Reading a minibinder's interface with a bacterial nucleotidyltransferase

The target is a bacterial nucleotidyltransferase: MSQLNTDYYARCIATLDKAFTTLKHLTSDDDLYDIYRAACVKEFEIILEQTGKLLKKCLKPYFASSKQVDQLNFKDVFRYAAKHGLLELAEAERWLQYRDNRNDTAHDYGAGFADDTLVLLPQFIQDAYRVNEVIKNQP

The starting minibinder is: SPLERPVARFQQMVAALTALVELIQTRLSEEGDIMSQRTKSLLELGLEIVQQLKEKAEIFLGVLEEELAEQQAAEAQ

Backbone model:
Amino acid sequence: MSQLNTDYYARCIATLDKAFTTLKHLTSDDDLYDIYRAACVKEFEIILEQTGKLLKKCLKPYFASSKQVDQLNFKDVFRYAAKHGLLELAEAERWLQYRDNRNDTAHDYGAGFADDTLVLLPQFIQDAYRVNEVIKNQP
Amino acid sequence: SPLERPVARFQQMVAALTALVELIQTRLSEEGDIMSQRTKSLLELGLEIVQQLKEKAEIFLGVLEEELAEQQAAEAQ
Repeated sequence: MSQLNTDYYARCIATLDKAFTTLKHLTSDDDLYDIYRAACVKEFEIILEQTGKLLKKCLKPYFASSKQVDQLNFKDVFRYAAKHGLLELAEAERWLQYRDNRNDTAHDYGAGFADDTLVLLPQFIQDAYRVNEVIKNQP
Repeated sequence: SPLERPVARFQQMVAALTALVELIQTRLSEEGDIMSQRTKSLLELGLEIVQQLKEKAEIFLGVLEEELAEQQAAEAQ
């Protein structure tokens, strides 16, 4: 938790929001667009990993041992978060879709992958802020 | 091991962000005097953002690498 606290998580989301807002004022035919698109995609990937680790920590009270929680894969983290009321079911299902989008990544700046990610960002940003509130409200 | 794929992914991310930093810095150095103020301001903001992303990715990679080393040490016992 200490290195991935809620203030740091919120700052990562704010950076994505700023990069995406800036991108929307750029034309796709210029090098600036590619730079900001890459920034959006990379921040999305970082936030996605942070979300999984933060929610995993929030799940520890629901398991008999930390070892059981540590063995959860990414998608199970979100399924258990929904089961225990940390997230709504529809919310958790969107996180599974975000994970699937990341796994379909080409290994470069492929325009199709990056553009698919950009479509997700308006909802992703809102969902990430919601997770930040969930984590902040844990005892 | 389940930690090897995230480590590799973040290693690739750090490499990509490093290349992007160098690209932006080169543009500012070579073309800064002839580019529009708008373009220059957007490149400077983009550089700031990408440098912050690189730092974040490097910190997270370090955490992942430490966790992997601990897992491997435990498995060797």

Every structure here is predicted, and every verdict on binding is computed from those structures rather than measured.

Following P6L, how does the binder compare with the starting design in binding the target?

Prediction: It binds comparably. Pro6, in the binder's first helix, has no steady contact with the target, while leucine rests against target Glu49. The added contact brings no clear benefit, and the edit is dropped.

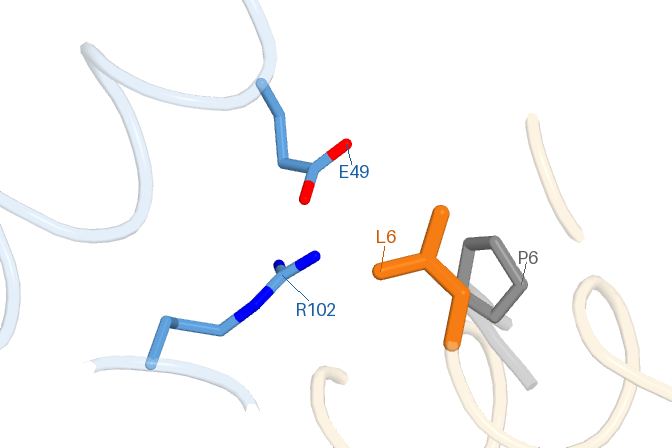
P6L beside target Glu49 and Arg102, with the old side chain gray, the new one orange and target residues blue. Each close-up shows one of several predicted models, with close polar atoms joined by dashes; a bond that most other predictions lack is treated as absent in the text.

True or false: with L53F, the binder no longer binds as well as the starting design.

Prediction: True, it binds far less well. Leu53, in the binder's second helix, nestles against target Ala39 and Glu43. With phenylalanine, no reliable binding arrangement emerges, perhaps because the ring is too bulky. Leucine stays.

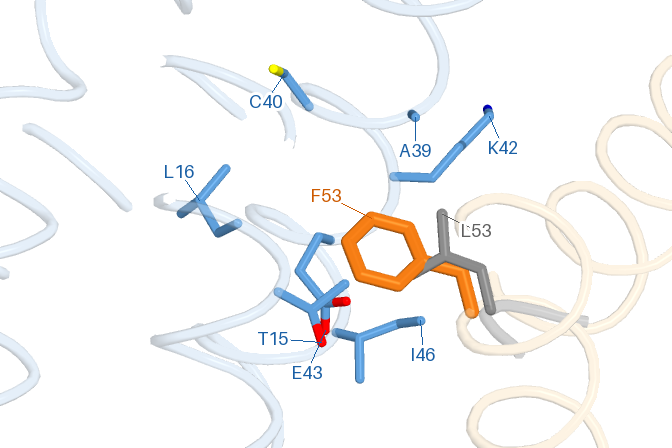
L53F laid onto the earlier design's pose, near target Ala39, Lys42, Glu43 and Ile46.

A variant should bind at least as well as the best design so far. Does M13E clear that bar?

Prediction: No, it falls far short. Met13, in the binder's first helix, lies across target Lys42, Glu45 and Ile46. The glutamate variant cannot be placed with confidence and is discarded. Burying a negative charge beside Glu45 and the oily Ile46 is probably costly.

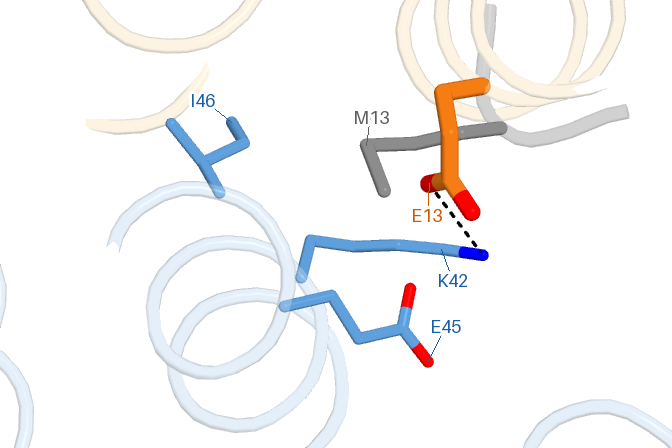
M13E with target Lys42, Glu45 and Ile46.

Does F10Y tend to improve or spoil binding?

Prediction: It spoils it badly. Phe10, in the binder's first helix, presses on target Ile46 and Glu49. Tyrosine adds only a hydroxyl, yet leaves the complex uncertain, suggesting that this polar group lacks room or a suitably placed partner. Phenylalanine stays.

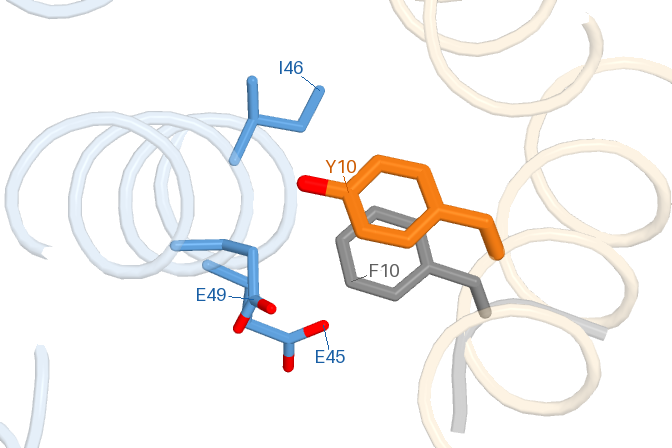
F10Y with target Glu45, Ile46 and Glu49.

With G46A, is binding tightened or loosened?

Prediction: Loosened, by the look of it. Gly46, in the binder's second helix, makes a backbone hydrogen bond to target Tyr36. Alanine keeps the bond and also leans on that tyrosine, but its methyl group may hinder the helix's close approach. Glycine stays.

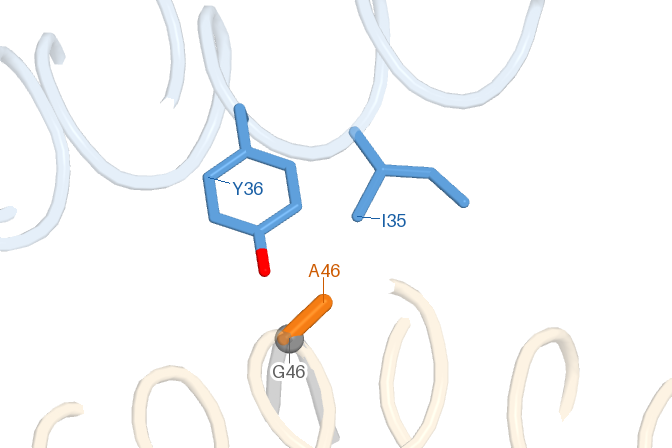
G46A with target Ile35 and Tyr36.

Following L43I, how does the binder compare with the best design so far?

Prediction: It binds far worse. Leu43, in the binder's second helix, touches target Leu32, whereas the isoleucine variant finds no convincing fit and is set aside. Both side chains are hydrophobic and equal in size, so isoleucine's branching near the backbone is the likely problem.

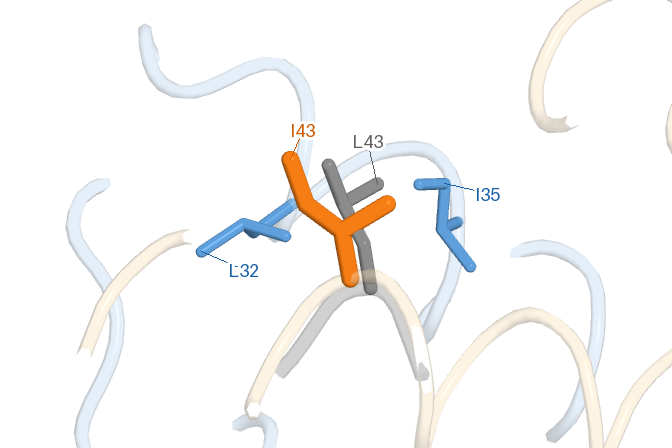
L43I with target Leu32 and Ile35.

True or false: with L42N, the binder no longer binds as well as the best design so far.

Prediction: True, by a wide margin. Binder Leu42 also meets target Leu32 and makes a backbone hydrogen bond to target Tyr36. With asparagine, the binder's placement becomes doubtful, plausibly because a polar amide cannot replace the hydrophobic contact. Leucine stays.

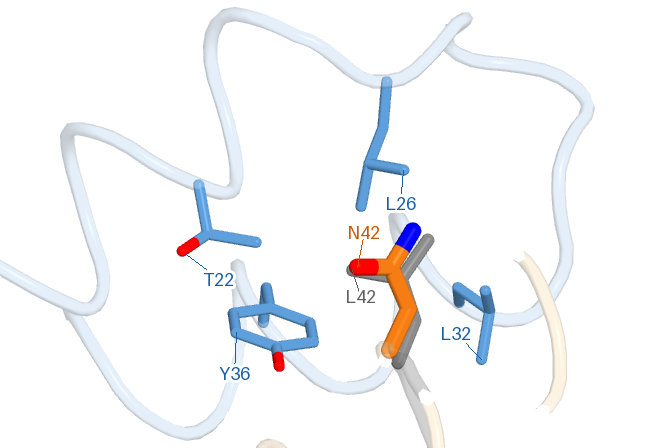
L42N with target Thr22, Leu26, Leu32 and Tyr36.

Does F60Y meet the standard set by the best design so far?

Prediction: Yes, it matches it. Phe60, in the binder's second helix, lies against target Glu49 and Lys53. Tyrosine keeps both contacts and hydrogen bonds to Glu49, while binder Phe10 loses touch with target Ile46. Gain and loss may cancel, and the edit is not kept.

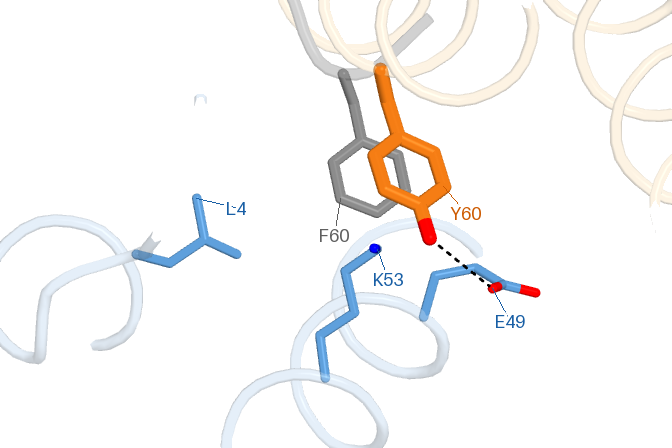
F60Y with target Leu4, Glu49 and Lys53.

Is Q52L likely to improve binding or spoil it?

Prediction: It spoils it severely. Gln52, in the binder's second helix, only grazes target Thr15, yet leucine leaves no trustworthy model of the complex. The contacts do not explain this round's result. Glutamine stays.

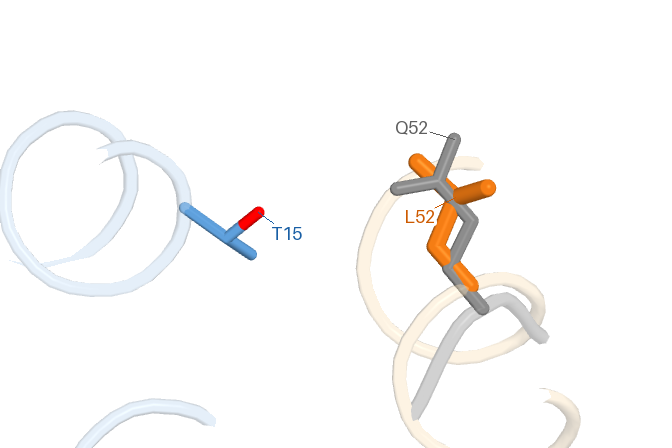
Q52L with target Thr15.

With A16E, is the hold on the target tightened or loosened?

Prediction: Tightened, it seems. Ala16, in the binder's first helix, scarcely reaches target Lys42 and Tyr109. Glutamate lies along Lys42 and forms a salt bridge with it, apparently outweighing the loss of the bridge between binder Arg9 and target Glu49. This variant becomes the best design so far.

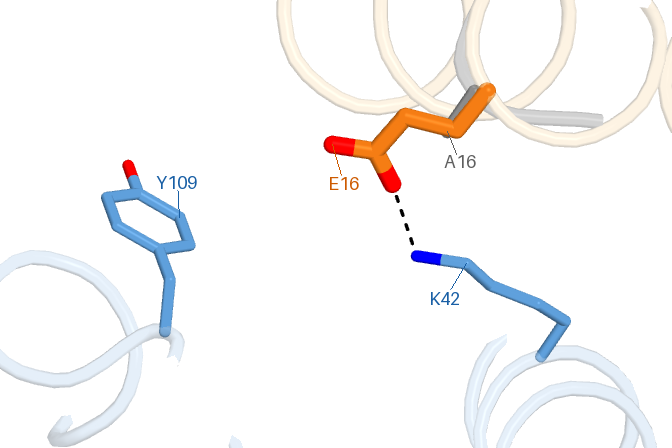
A16E with target Lys42 and Tyr109.

Following G46L, how does the binder compare with the best design so far, which now carries A16E?

Prediction: It binds far worse. Leucine retains glycine's backbone hydrogen bond to target Tyr36 and presses on both that residue and target Ile35. However, binder Glu16 and Ile24 lose their packing against target Lys42 and Ile35, respectively. Alongside G46A, this suggests that the larger the side chain here, the more it acts as a wedge. Glycine stays.

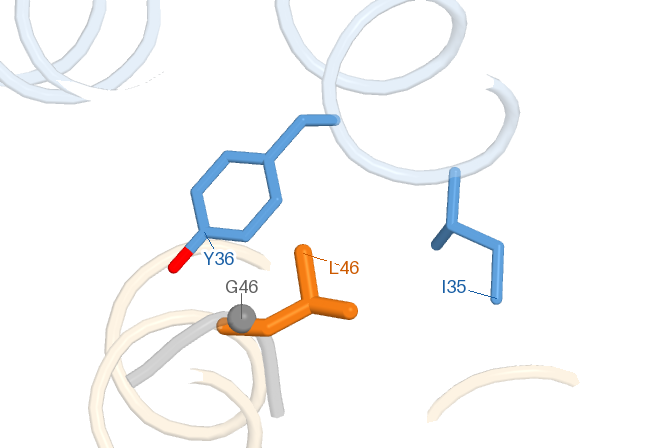
G46L with target Ile35 and Tyr36.

True or false: L53K leaves the binder weaker than the best design so far.

Prediction: True, much weaker. Where binder Leu53 fits against target Ala39 and Glu43, lysine yields no dependable complex and is rejected. Although Glu43 offers an opposite charge, the site is probably too enclosed for a long, charged side chain.

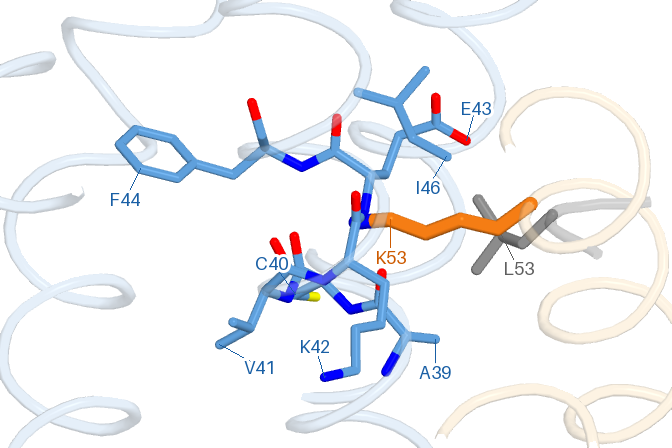
L53K laid onto the earlier design's pose, near target Ala39, Lys42, Glu43 and Ile46.

With the best design so far as the bar, does Q12R reach it?

Prediction: Yes, it draws level. Gln12, in the binder's first helix, just brushes target Tyr109, and arginine finds no lasting partner. The position seems to contribute little, and the edit is dropped.

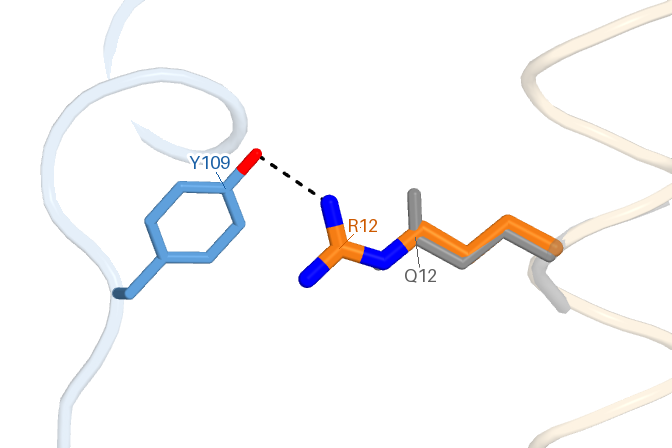
Q12R with target Tyr109.

Does R5Y tend to help or harm binding?

Prediction: It seems to do neither. Arg5, early in the binder's first helix, has no consistent target contact. Tyrosine rests on target Arg102 and hydrogen bonds to target Asp104, but these contacts may be too exposed to water to add much. Arginine stays.

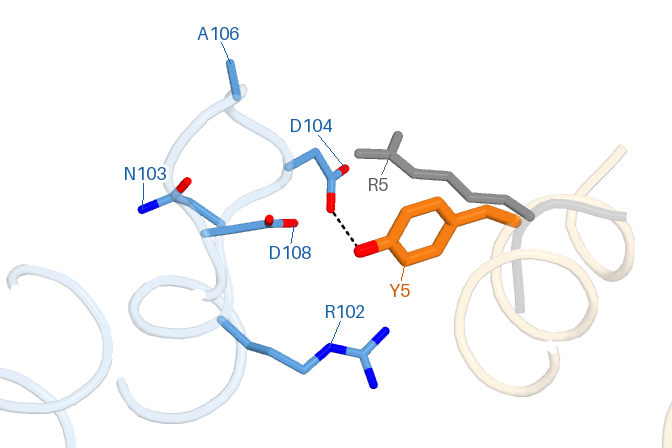
R5Y with target Arg102, Asn103 and Asp104.

With L53V, is binding tightened or loosened?

Prediction: Tightened, by the look of it. Binder Leu53 contacts target Ala39 and Glu43, whereas valine contacts target Lys42 and Glu43. Binder Ile49 gains packing against target Tyr36, and binder Lys56 gains it against target Arg11 while losing its salt bridge to target Glu43. A smaller hydrophobic residue may let the helix settle closer, which also fits the results for phenylalanine and lysine. The edit is carried forward.

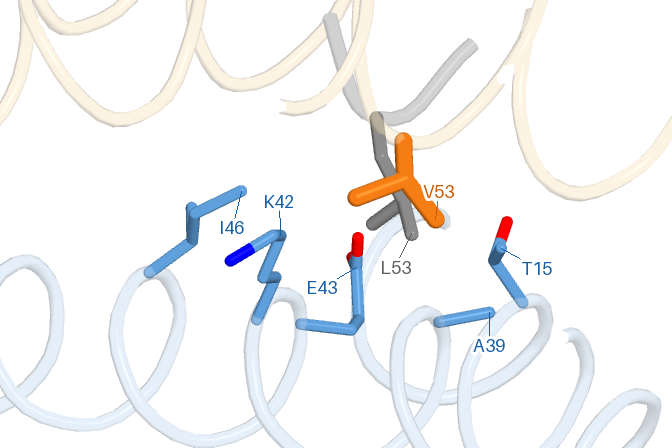
L53V with target Ala39, Lys42, Glu43 and Ile46.

Following R9D, how does the binder compare with the best design so far, now A16E+L53V?

Prediction: It binds comparably. Binder Arg9, in the first helix, now forms a salt bridge with target Glu45 but sits near the like charges of target Lys42 and Arg102. Aspartate pairs with Arg102 instead, while binder Ile49 loses its contact with target Tyr36. The trade appears even, and arginine stays.

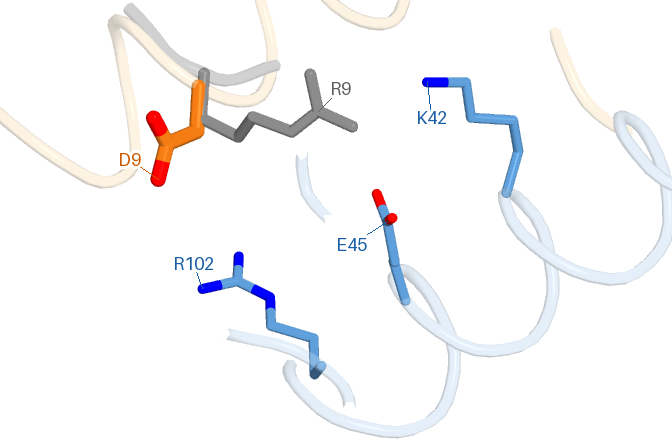
R9D with target Lys42, Glu45 and Arg102.

True or false: with R38W, the binder no longer binds as well as the best design so far.

Prediction: False; it binds about as well. Arg38, in the binder's second helix, skims Leu26 and Asp30 in a target loop. Tryptophan settles against Leu26, a contact perhaps too peripheral to matter. The edit is not kept.

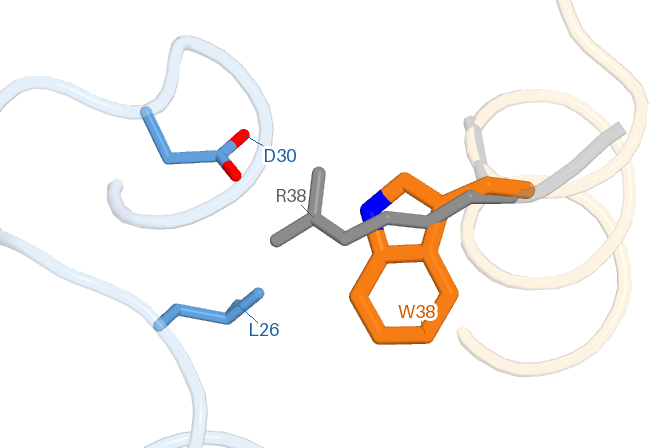
R38W with target Leu26 and Asp30.

Is the E67D variant at least as good as the best design so far?

Prediction: Yes, it matches it. Glu67, late in the binder's second helix, forms a salt bridge with target Lys53. Aspartate preserves it, and binder Val63 gains a contact with the same lysine. Either acid seems to serve, and glutamate stays.

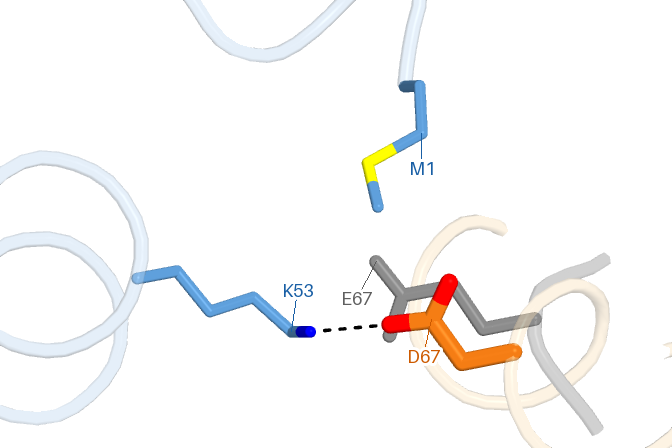
E67D with target Met1 and Lys53.

The best design overall is A16E+L53V, with a confidently modelled interface and far better predicted binding than the start: SPLERPVARFQQMVAELTALVELIQTRLSEEGDIMSQRTKSLLELGLEIVQQVKEKAEIFLGVLEEELAEQQAAEAQ

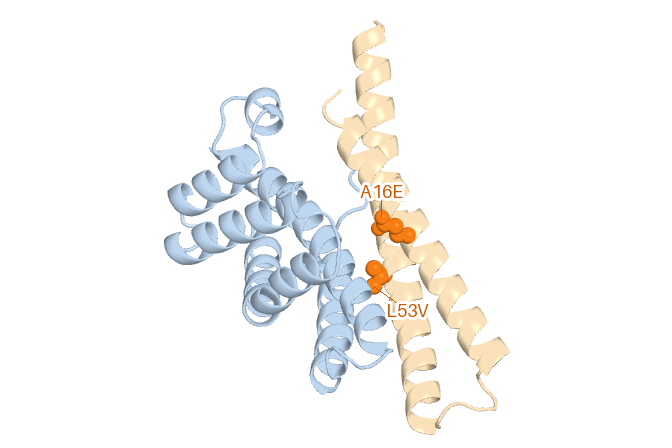
The whole final complex, with the target pale blue, the binder pale orange and the side chains changed by A16E+L53V as orange spheres.

The predictions favor a binder whose two helices present a closely fitted hydrophobic face. On the first, Phe10 and Met13 cover target Ile46 and its neighbours. On the second, Leu42 and Leu43 meet target Leu32, and an aromatic ring at position 60, phenylalanine or tyrosine, lies against target Glu49 and Lys53. Two binder positions do best when small: glycine at 46, beside target Tyr36, and valine at 53, beside target Lys42 and Glu43.

Around that face, the predictions favor glutamate at binder position 16 to pair with target Lys42, and accept either acid at 67 opposite target Lys53. They also favor keeping binder Gln52 over leucine, for reasons the contacts leave open. The edits tried at binder positions 5, 6, 9, 12 and 38 make little difference, even when they add contacts.

What the predictions disfavor in the binder is added bulk at 46 or 53, a buried charge at 13 or 53, a polar group at 10 or 42, and branching near the backbone at 43.